# A nanobody against a four-helix bundle protein

The target is a four-helix bundle protein from the FCB group of bacteria. Its binding site combines a partly hydrophobic helix surface with two neighbouring loops, and has charged residues around its edge. Every structure and outcome described here comes from computational prediction, with nothing measured by experiment.

Target sequence: MFAYRKLLVYQKALQWLLDVYRLCRTFPDYERFALTSQIRRAAVSVTSNIAEGMSRSSDREVVHFLEISYGSLMEVQSQLEVAQLLNYISKDSLDDVDPKTEEIAKMLSGLKKSKMR

Starting nanobody sequence: EVQLVESGGGLVQPGGSLRLSCAASGRPLSEFNTAWFRQAPGQEREFVAGILQERGRKLYADSVRGRFTNSRDNSKNTLYLQMNSLRAEDTAVYYCAAIEPLTKPRKKKEYGMKYWGQGTLVTVSS

Computed backbone of the complex, before any changes:
């Protein structure tokens, strides 16, 4: 079993990724190659950078990939707010995802700090 | 029931600046989510910047973040888009939009009422 699979943050990020993909299903077809694809790309980047960081041998490299993952997480959050502004998702739908995004953000920050000691 | 009129477009050199205005009549813009979109020739209309109705949170497309600043003046019922460090790829017709906010999940793809201006052309060319 690959080490990153055991991380709680990785497991949470995978479930969050499925939620983000589900939200994108409500977007209009004209966003398919615009907002929809941008959100999905950034969301996948969250999980992939956690996995890649955990494969590195130095803590500095691990921190680097965790920072990229965190940035991608914030990008998805901002893009979902745009989706809410455009009524592609409801305020309630975004409010349901917000605590999951915040939990992952806190876990990434904590993991990063643990590698910087 | 809200009418939107954009102005401020024109010809500008790369690195230059323009300020777009969107004057609204009929209803206060404070009742809407508001946004700027743009459409280049042969391209689909794309989101540029927006303001959420509740609490006025400002949003920007990645391509314009740090260069464009949007704002709303409720006393003049007008949106502004300050565009700095303009590039050739910013050339487009710019549209403002007022969007009825929705708070409940929709089971059907119903996106609510959207009101559009007629657009103002921005050309960035040397």
């Amino acid at each position: 079993m690959f080490a990153y699979r055991k991380l709680l943050v990785y497991q949470k990020a995978l479930q969050w990724l499925l939620d983000v993909y589900r939200l994108c299903r409500t977007f209009p077809d004209y966003e398919r190659f615009a907002l929809t694809s941008q959100i999905r790309r950034a969301a996948v980047s969250v999980t992939s950078n956690i996995a890649e960081g955990m494969s590195r041998s130095s803590d500095r490299e691990v921190v680097h990939f965790l920072e990229i993952s965190y940035g991608s997480l914030m990008e998805v959050q901002s893009q979902l707010e745009v989706a809410q502004l455009l009524n592609y998702i409801s305020k309630d739908s975004l409010d349901d995802v917000d605590p999951k995004t915040e939990e992952i953000a806190k876990m990434l920050s904590g993991l990063k700090k643990s590698k910087m000691r | 029931e809200v009418q939107l009129v954009e102005s401020g477009g024109g010809l500008v050199q790369p690195g230059g600046s323009l300020r777009l205005s969107c004057a609204a009549s009929g209803r206060p813009l404070s009742e809407f989510n508001t946004a700027w979109f743009r459409q280049a020739p042969g391209q689909e209309r794309e989101f540029v910047a927006g303001i959420l109705q509740e609490r006025g949170r400002k949003l920007y497309a990645d391509s314009v973040r740090g260069r464009f600043t949007n704002s709303r003046d409720n006393s003049k019922n007008t949106l502004y888009l300050q565009m700095n460090s303009l590039r050739a790829e910013d050339t487009a017709v710019y549209y403002c939009a007022a969007i009825e906010p929705l708070t409940k999940p929709r089971k059907k793809k119903e996106y609510g009422m959207k009101y559009w201006g007629q657009g103002t052309l921005v050309t960035v060319s040397s």

Residues are numbered sequentially along each chain, without an antibody numbering scheme. At the start, the binder's CDR1 and CDR2 loops meet the target helix at Glu81, Val82 and Leu85, while CDR3 reaches the target's Asn87, Tyr88 and the stretch from Arg25 to Pro28. Each variant is made from, and compared with, the best design so far, called the reference.

## The Leu85 helix and the Asn87 loop

The first variant gives the binder leucine in place of Ile51 and proline in place of Leu102. It comes out far behind in the prediction, with no reliable placement on the target. Ile51, in CDR2, only grazes the target's Leu85, whereas Leu102, in CDR3, rests against the target's Asn87 and hydrogen-bonds to it through its own backbone. Proline lacks an amide hydrogen and restricts backbone shape, so it is the likelier cause, although the pair does not isolate it.

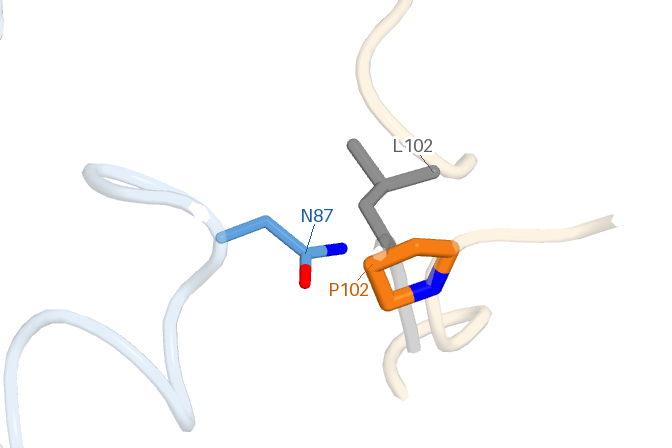
Proline in place of Leu102 near the target's Asn87, with the old side chain gray, the new one orange and the target blue. These views use one predicted model apiece and draw its polar contacts as dashes; some don't hold up in repeat predictions, and the text doesn't count them.

With phenylalanine in place of Leu59, the modelled interaction gets weaker. Both side chains lie against the target's Glu81, Val82 and Leu85, and the binder's Phe47 and Ile99 even gain contacts. The contacts therefore do not explain the loss; perhaps a rigid ring fits this helix surface less well than the smaller leucine.

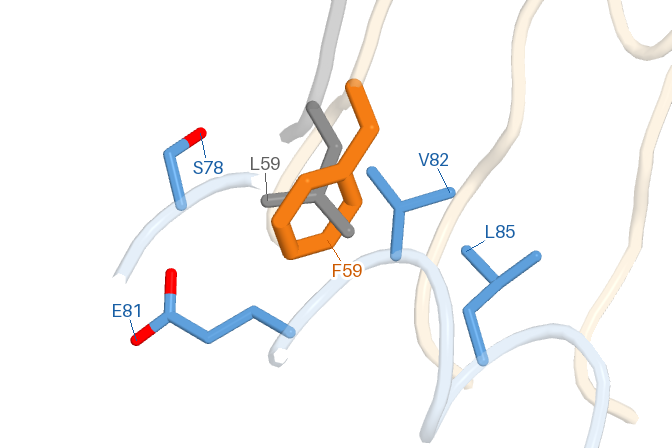
Phenylalanine in place of Leu59, with the target's Glu81, Val82 and Leu85.

Alanine in place of Leu102, together with asparagine in place of Tyr111, is predicted to be damaging. Alanine keeps the backbone bond to the target's Asn87 but gives up the packing. Tyr111 sits against the target's Pro28 and Tyr88 and forms hydrogen bonds with Asn87 and the Thr26 backbone, while asparagine merely brushes Asn87. Both replacements remove contact surface, and either could contribute.

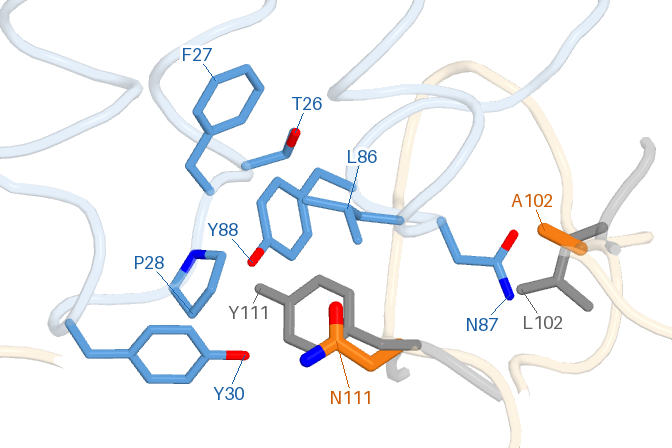
Asparagine in place of Tyr111 and alanine in place of Leu102, with the target's Pro28, Asn87 and Tyr88.

A variant with aspartate in place of Glu54 and valine in place of Tyr111 is expected to reduce affinity. Aspartate forms a salt bridge with the target's Lys91, which glutamate scarcely reached. Valine, however, loses the tyrosine's contacts with the target's Thr26, Pro28 and Tyr88. A plausible reading is that a short hydrophobic side chain cannot stand in for the ring, and that the new salt bridge does not compensate.

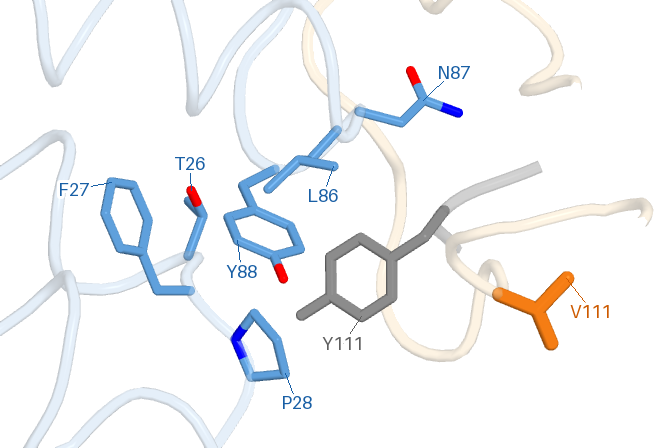
Valine in place of Tyr111, with the target's Thr26, Pro28 and Tyr88.

## CDR1 and CDR2 around Leu85

Isoleucine in place of Thr34 is predicted to be tolerated, with no clear gain, and is not carried forward. Either residue makes only marginal contact with the target's Leu85, which probably explains the indifference. Added CDR3 contacts with the target's Asn87 and Lys91 bring no evident benefit.

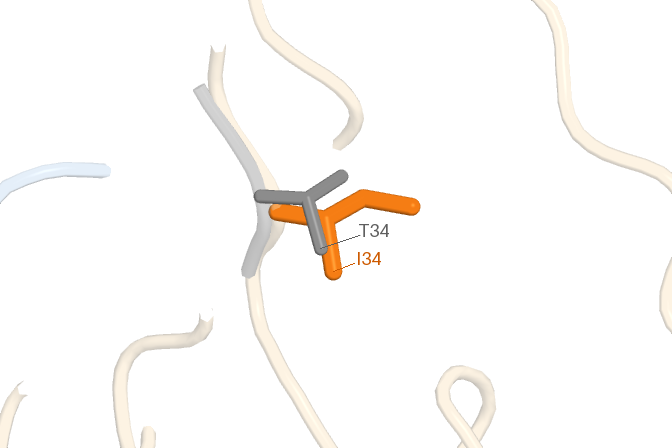
Isoleucine in place of Thr34, with no target residue close enough to be drawn.

Combining valine in place of Ile51 with phenylalanine in place of Leu59 leaves the design behind in the prediction. Position 51 stays at the fringe of the interface, while the ring touches the target's Glu81 and Val82 but loses Leu85. Since phenylalanine alone is also unfavourable, it could account for the result without any effect from valine.

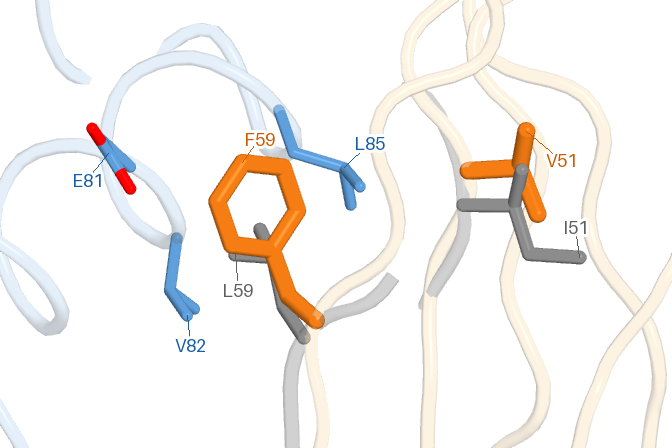
Phenylalanine in place of Leu59 and valine in place of Ile51, with the target's Glu81, Val82 and Leu85.

Aspartate in place of Asn33 is predicted to be severely damaging, and no dependable bound arrangement emerges. In the reference, Asn33 lies against the target's Leu85 and hydrogen-bonds to its backbone. Aspartate has nearly the same shape, but its charged side chain cannot donate a hydrogen bond. The likely problem is a negative charge facing the carbonyl oxygens at the end of the target helix.

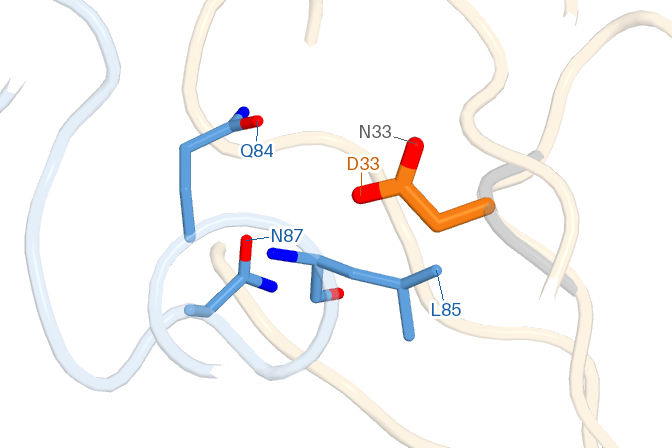
Aspartate in place of Asn33, laid onto the earlier design's pose, with the target's Gln84, Leu85 and Asn87.

## The edges of the site at Thr26 and Lys91

With proline in place of Lys109, the modelled interaction gets stronger, and this variant becomes the reference. Lysine touches the target's Thr26 and hydrogen-bonds to the backbone of Arg25 and Phe27; proline gives all this up and only skims Asn87. Elsewhere, the binder's Asn33 gains a bond to the target's Gln84 backbone, and its Ile99 and Leu102 settle against the target's Asn87 and Ser90, respectively. Some framework contacts and the backbone bond from Tyr111 to the target's Asn87 disappear. Proline may stiffen CDR3 in a shape that seats the whole binder better.

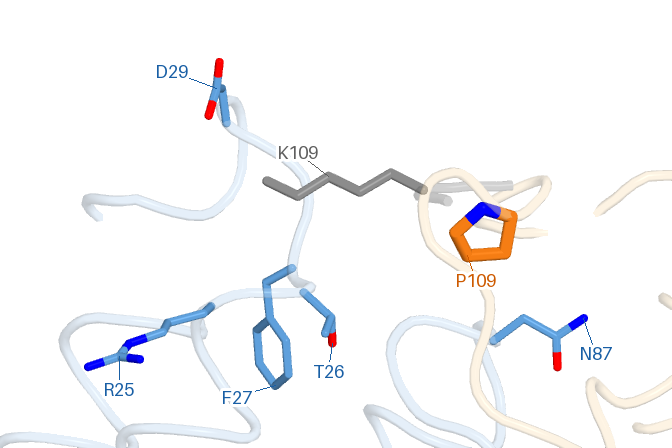
Proline in place of Lys109, with the target's Arg25, Thr26, Phe27 and Asn87.

Serine in place of Glu54, with threonine in place of Ile99, comes out ahead in the prediction, so both join Pro109 in the reference. Before the change, Glu54 forms a salt bridge with the target's Lys91 but also sits near its negatively charged Asp95. Serine still touches Lys91 and avoids that repulsion. Threonine trades isoleucine's packing against the target's Asn87 for a glancing contact. Relief of repulsion is a reasonable explanation, but neither replacement can be credited alone.

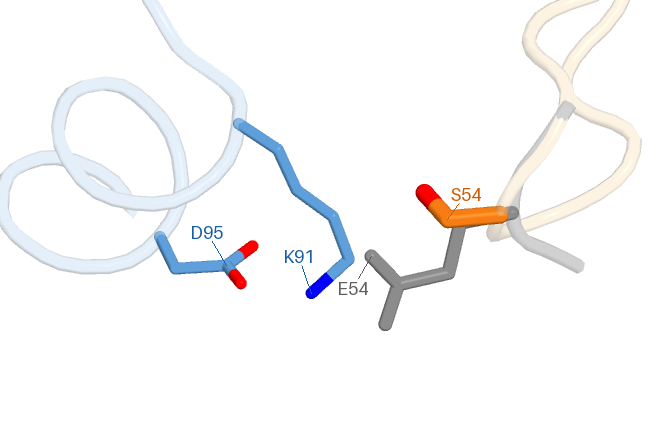
Serine in place of Glu54, with the target's Lys91 and Asp95.

Glutamate in place of Ser54, paired with lysine in place of Pro105, is expected to reduce affinity. The salt bridge to the target's Lys91 returns, but the binder's Arg55 loses its own to the target's Asp95, and Asn33 loses its bond to the target's Gln84. Lysine exchanges proline's packing against the target's Ser90 for a backbone hydrogen bond. The result fits a preference for a neutral residue at 54, though losing the proline could matter as much.

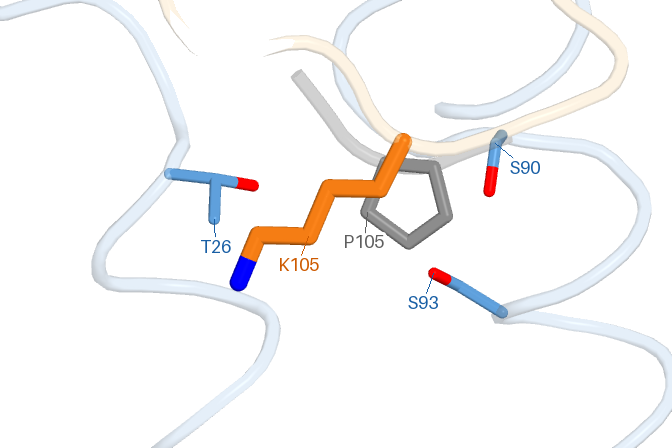
Lysine in place of Pro105, with the target's Thr26, Ser90 and Ser93.

## The Pro28–Tyr88 patch and the base of CDR2

Glutamate in place of Tyr111 weakens the modelled interaction. The packing against the target's Pro28 and Tyr88 is lost, as is the bond to Thr26, leaving only a faint contact with Tyr30. This single replacement shows that position 111 matters in its own right, probably because a flexible, charged side chain is a poor partner for those two rings.

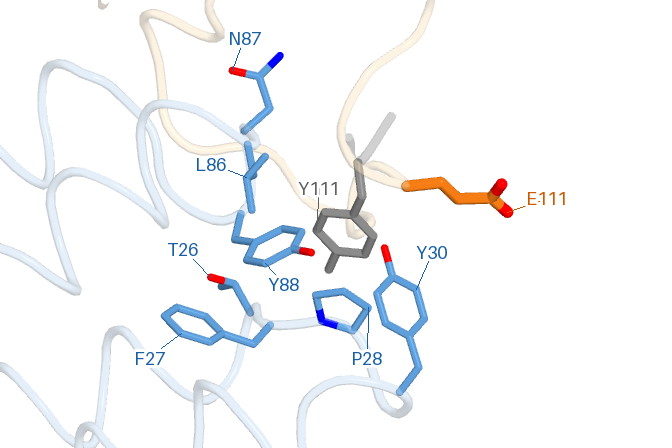
Glutamate in place of Tyr111, with the target's Thr26, Pro28, Tyr30 and Tyr88.

Alanine in place of Gly50 is predicted to be strongly damaging. The added methyl group meets the target's Leu85, which glycine hardly touches. Meanwhile, the binder's Leu52 loses the target's Glu81 and Gln84, and its Lys104 loses a salt bridge with the target's Asp92. Glycine seems to leave room for Leu85, so that even a small addition displaces other parts of the interface.

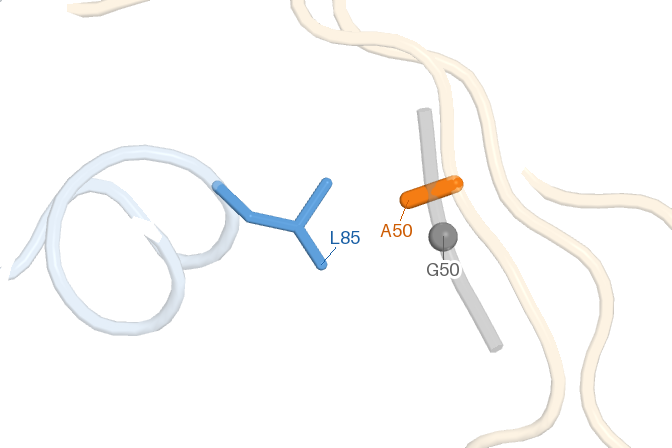
Alanine in place of Gly50, with the target's Leu85.

One position along, glutamate in place of Ile51 leaves predicted binding about the same, and the reference is kept. Neither side chain does more than graze the target's Leu85, and the loss of contact between the binder's Pro105 and the target's Ser90 has no evident cost. Tolerance of such different chemistry suggests that the earlier variants involving position 51 suffer mainly from their other replacement.

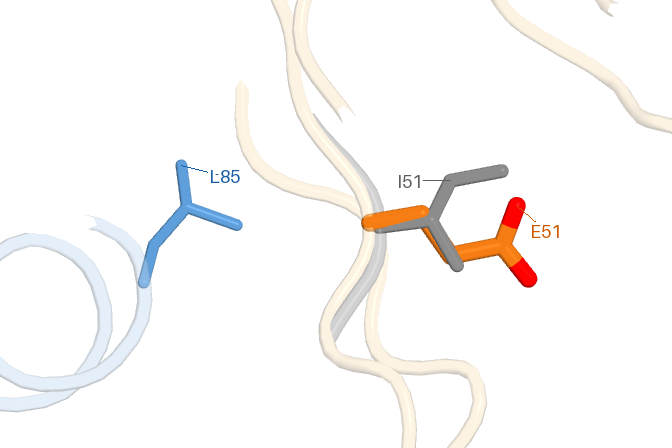
Glutamate in place of Ile51, with the target's Leu85.

A variant carrying glutamate in place of Leu59 and lysine in place of Tyr111 falls far behind in the prediction. Glutamate gains a hydrogen bond to the target's Ser78, but leaves Leu85 and brings a negative charge close to Glu81. Lysine loses the tyrosine's contacts and just reaches the target's Leu86. Charges now occupy two hydrophobic contact positions, and both probably contribute.

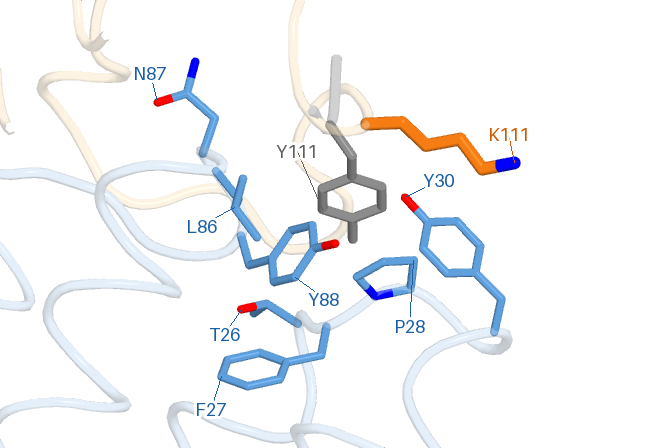
Lysine in place of Tyr111, with the target's Pro28, Leu86 and Tyr88.

Phenylalanine in place of Tyr111 is predicted to be tolerated, without displacing the reference. The hydrogen bond to the target's Thr26 backbone goes with the hydroxyl group, but the ring still lies against Pro28 and Tyr88. Set beside the asparagine, valine, glutamate and lysine variants, this suggests that aromatic packing is the main contribution of position 111.

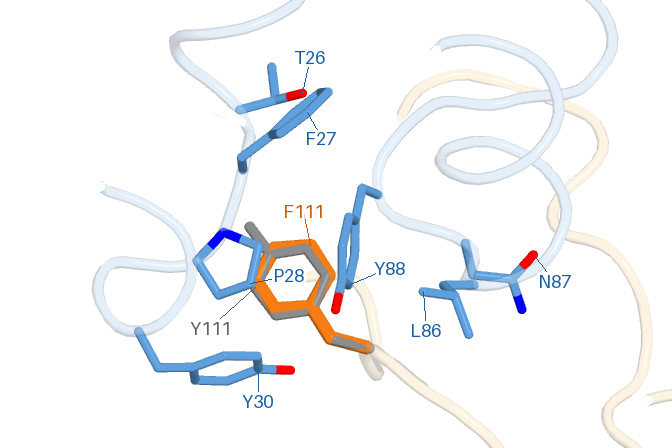
Phenylalanine in place of Tyr111, with the target's Thr26, Pro28 and Tyr88.

## The whole interface

The best design has serine in place of Glu54, threonine in place of Ile99 and proline in place of Lys109. It comes out far ahead of the starting nanobody in the prediction, and its interface is modelled with moderate confidence.

Final nanobody sequence: EVQLVESGGGLVQPGGSLRLSCAASGRPLSEFNTAWFRQAPGQEREFVAGILQSRGRKLYADSVRGRFTNSRDNSKNTLYLQMNSLRAEDTAVYYCAATEPLTKPRKKPEYGMKYWGQGTLVTVSS

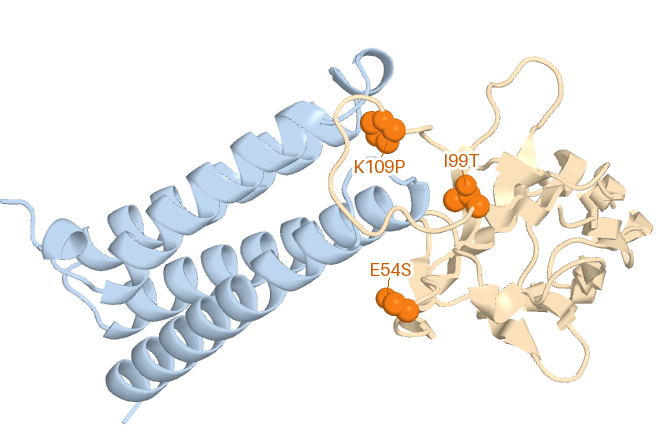
The final complex, with the target pale blue, the binder pale orange and the side chains that differ from the start as orange spheres.

For this target, the predictions favour a binder that fits closely around the target's Leu85, with a neutral hydrogen-bond donor at binder position 33, glycine at 50 and leucine at 59. In CDR3, they favour an aromatic ring at 111 against the target's Pro28 and Tyr88, proline at 109, and probably a residue such as leucine at 102 that offers both packing and a backbone bond to the target's Asn87. Serine at 54 and threonine at 99 are supported as a pair, while positions 34 and 51 appear more permissive.

The same predictions argue against a negative charge at 33, added bulk at 50, phenylalanine at 59 and loss of the ring at 111. Proline at 102 and acidic residues at 54 or 59 also look best avoided, though that evidence comes only from combined replacements.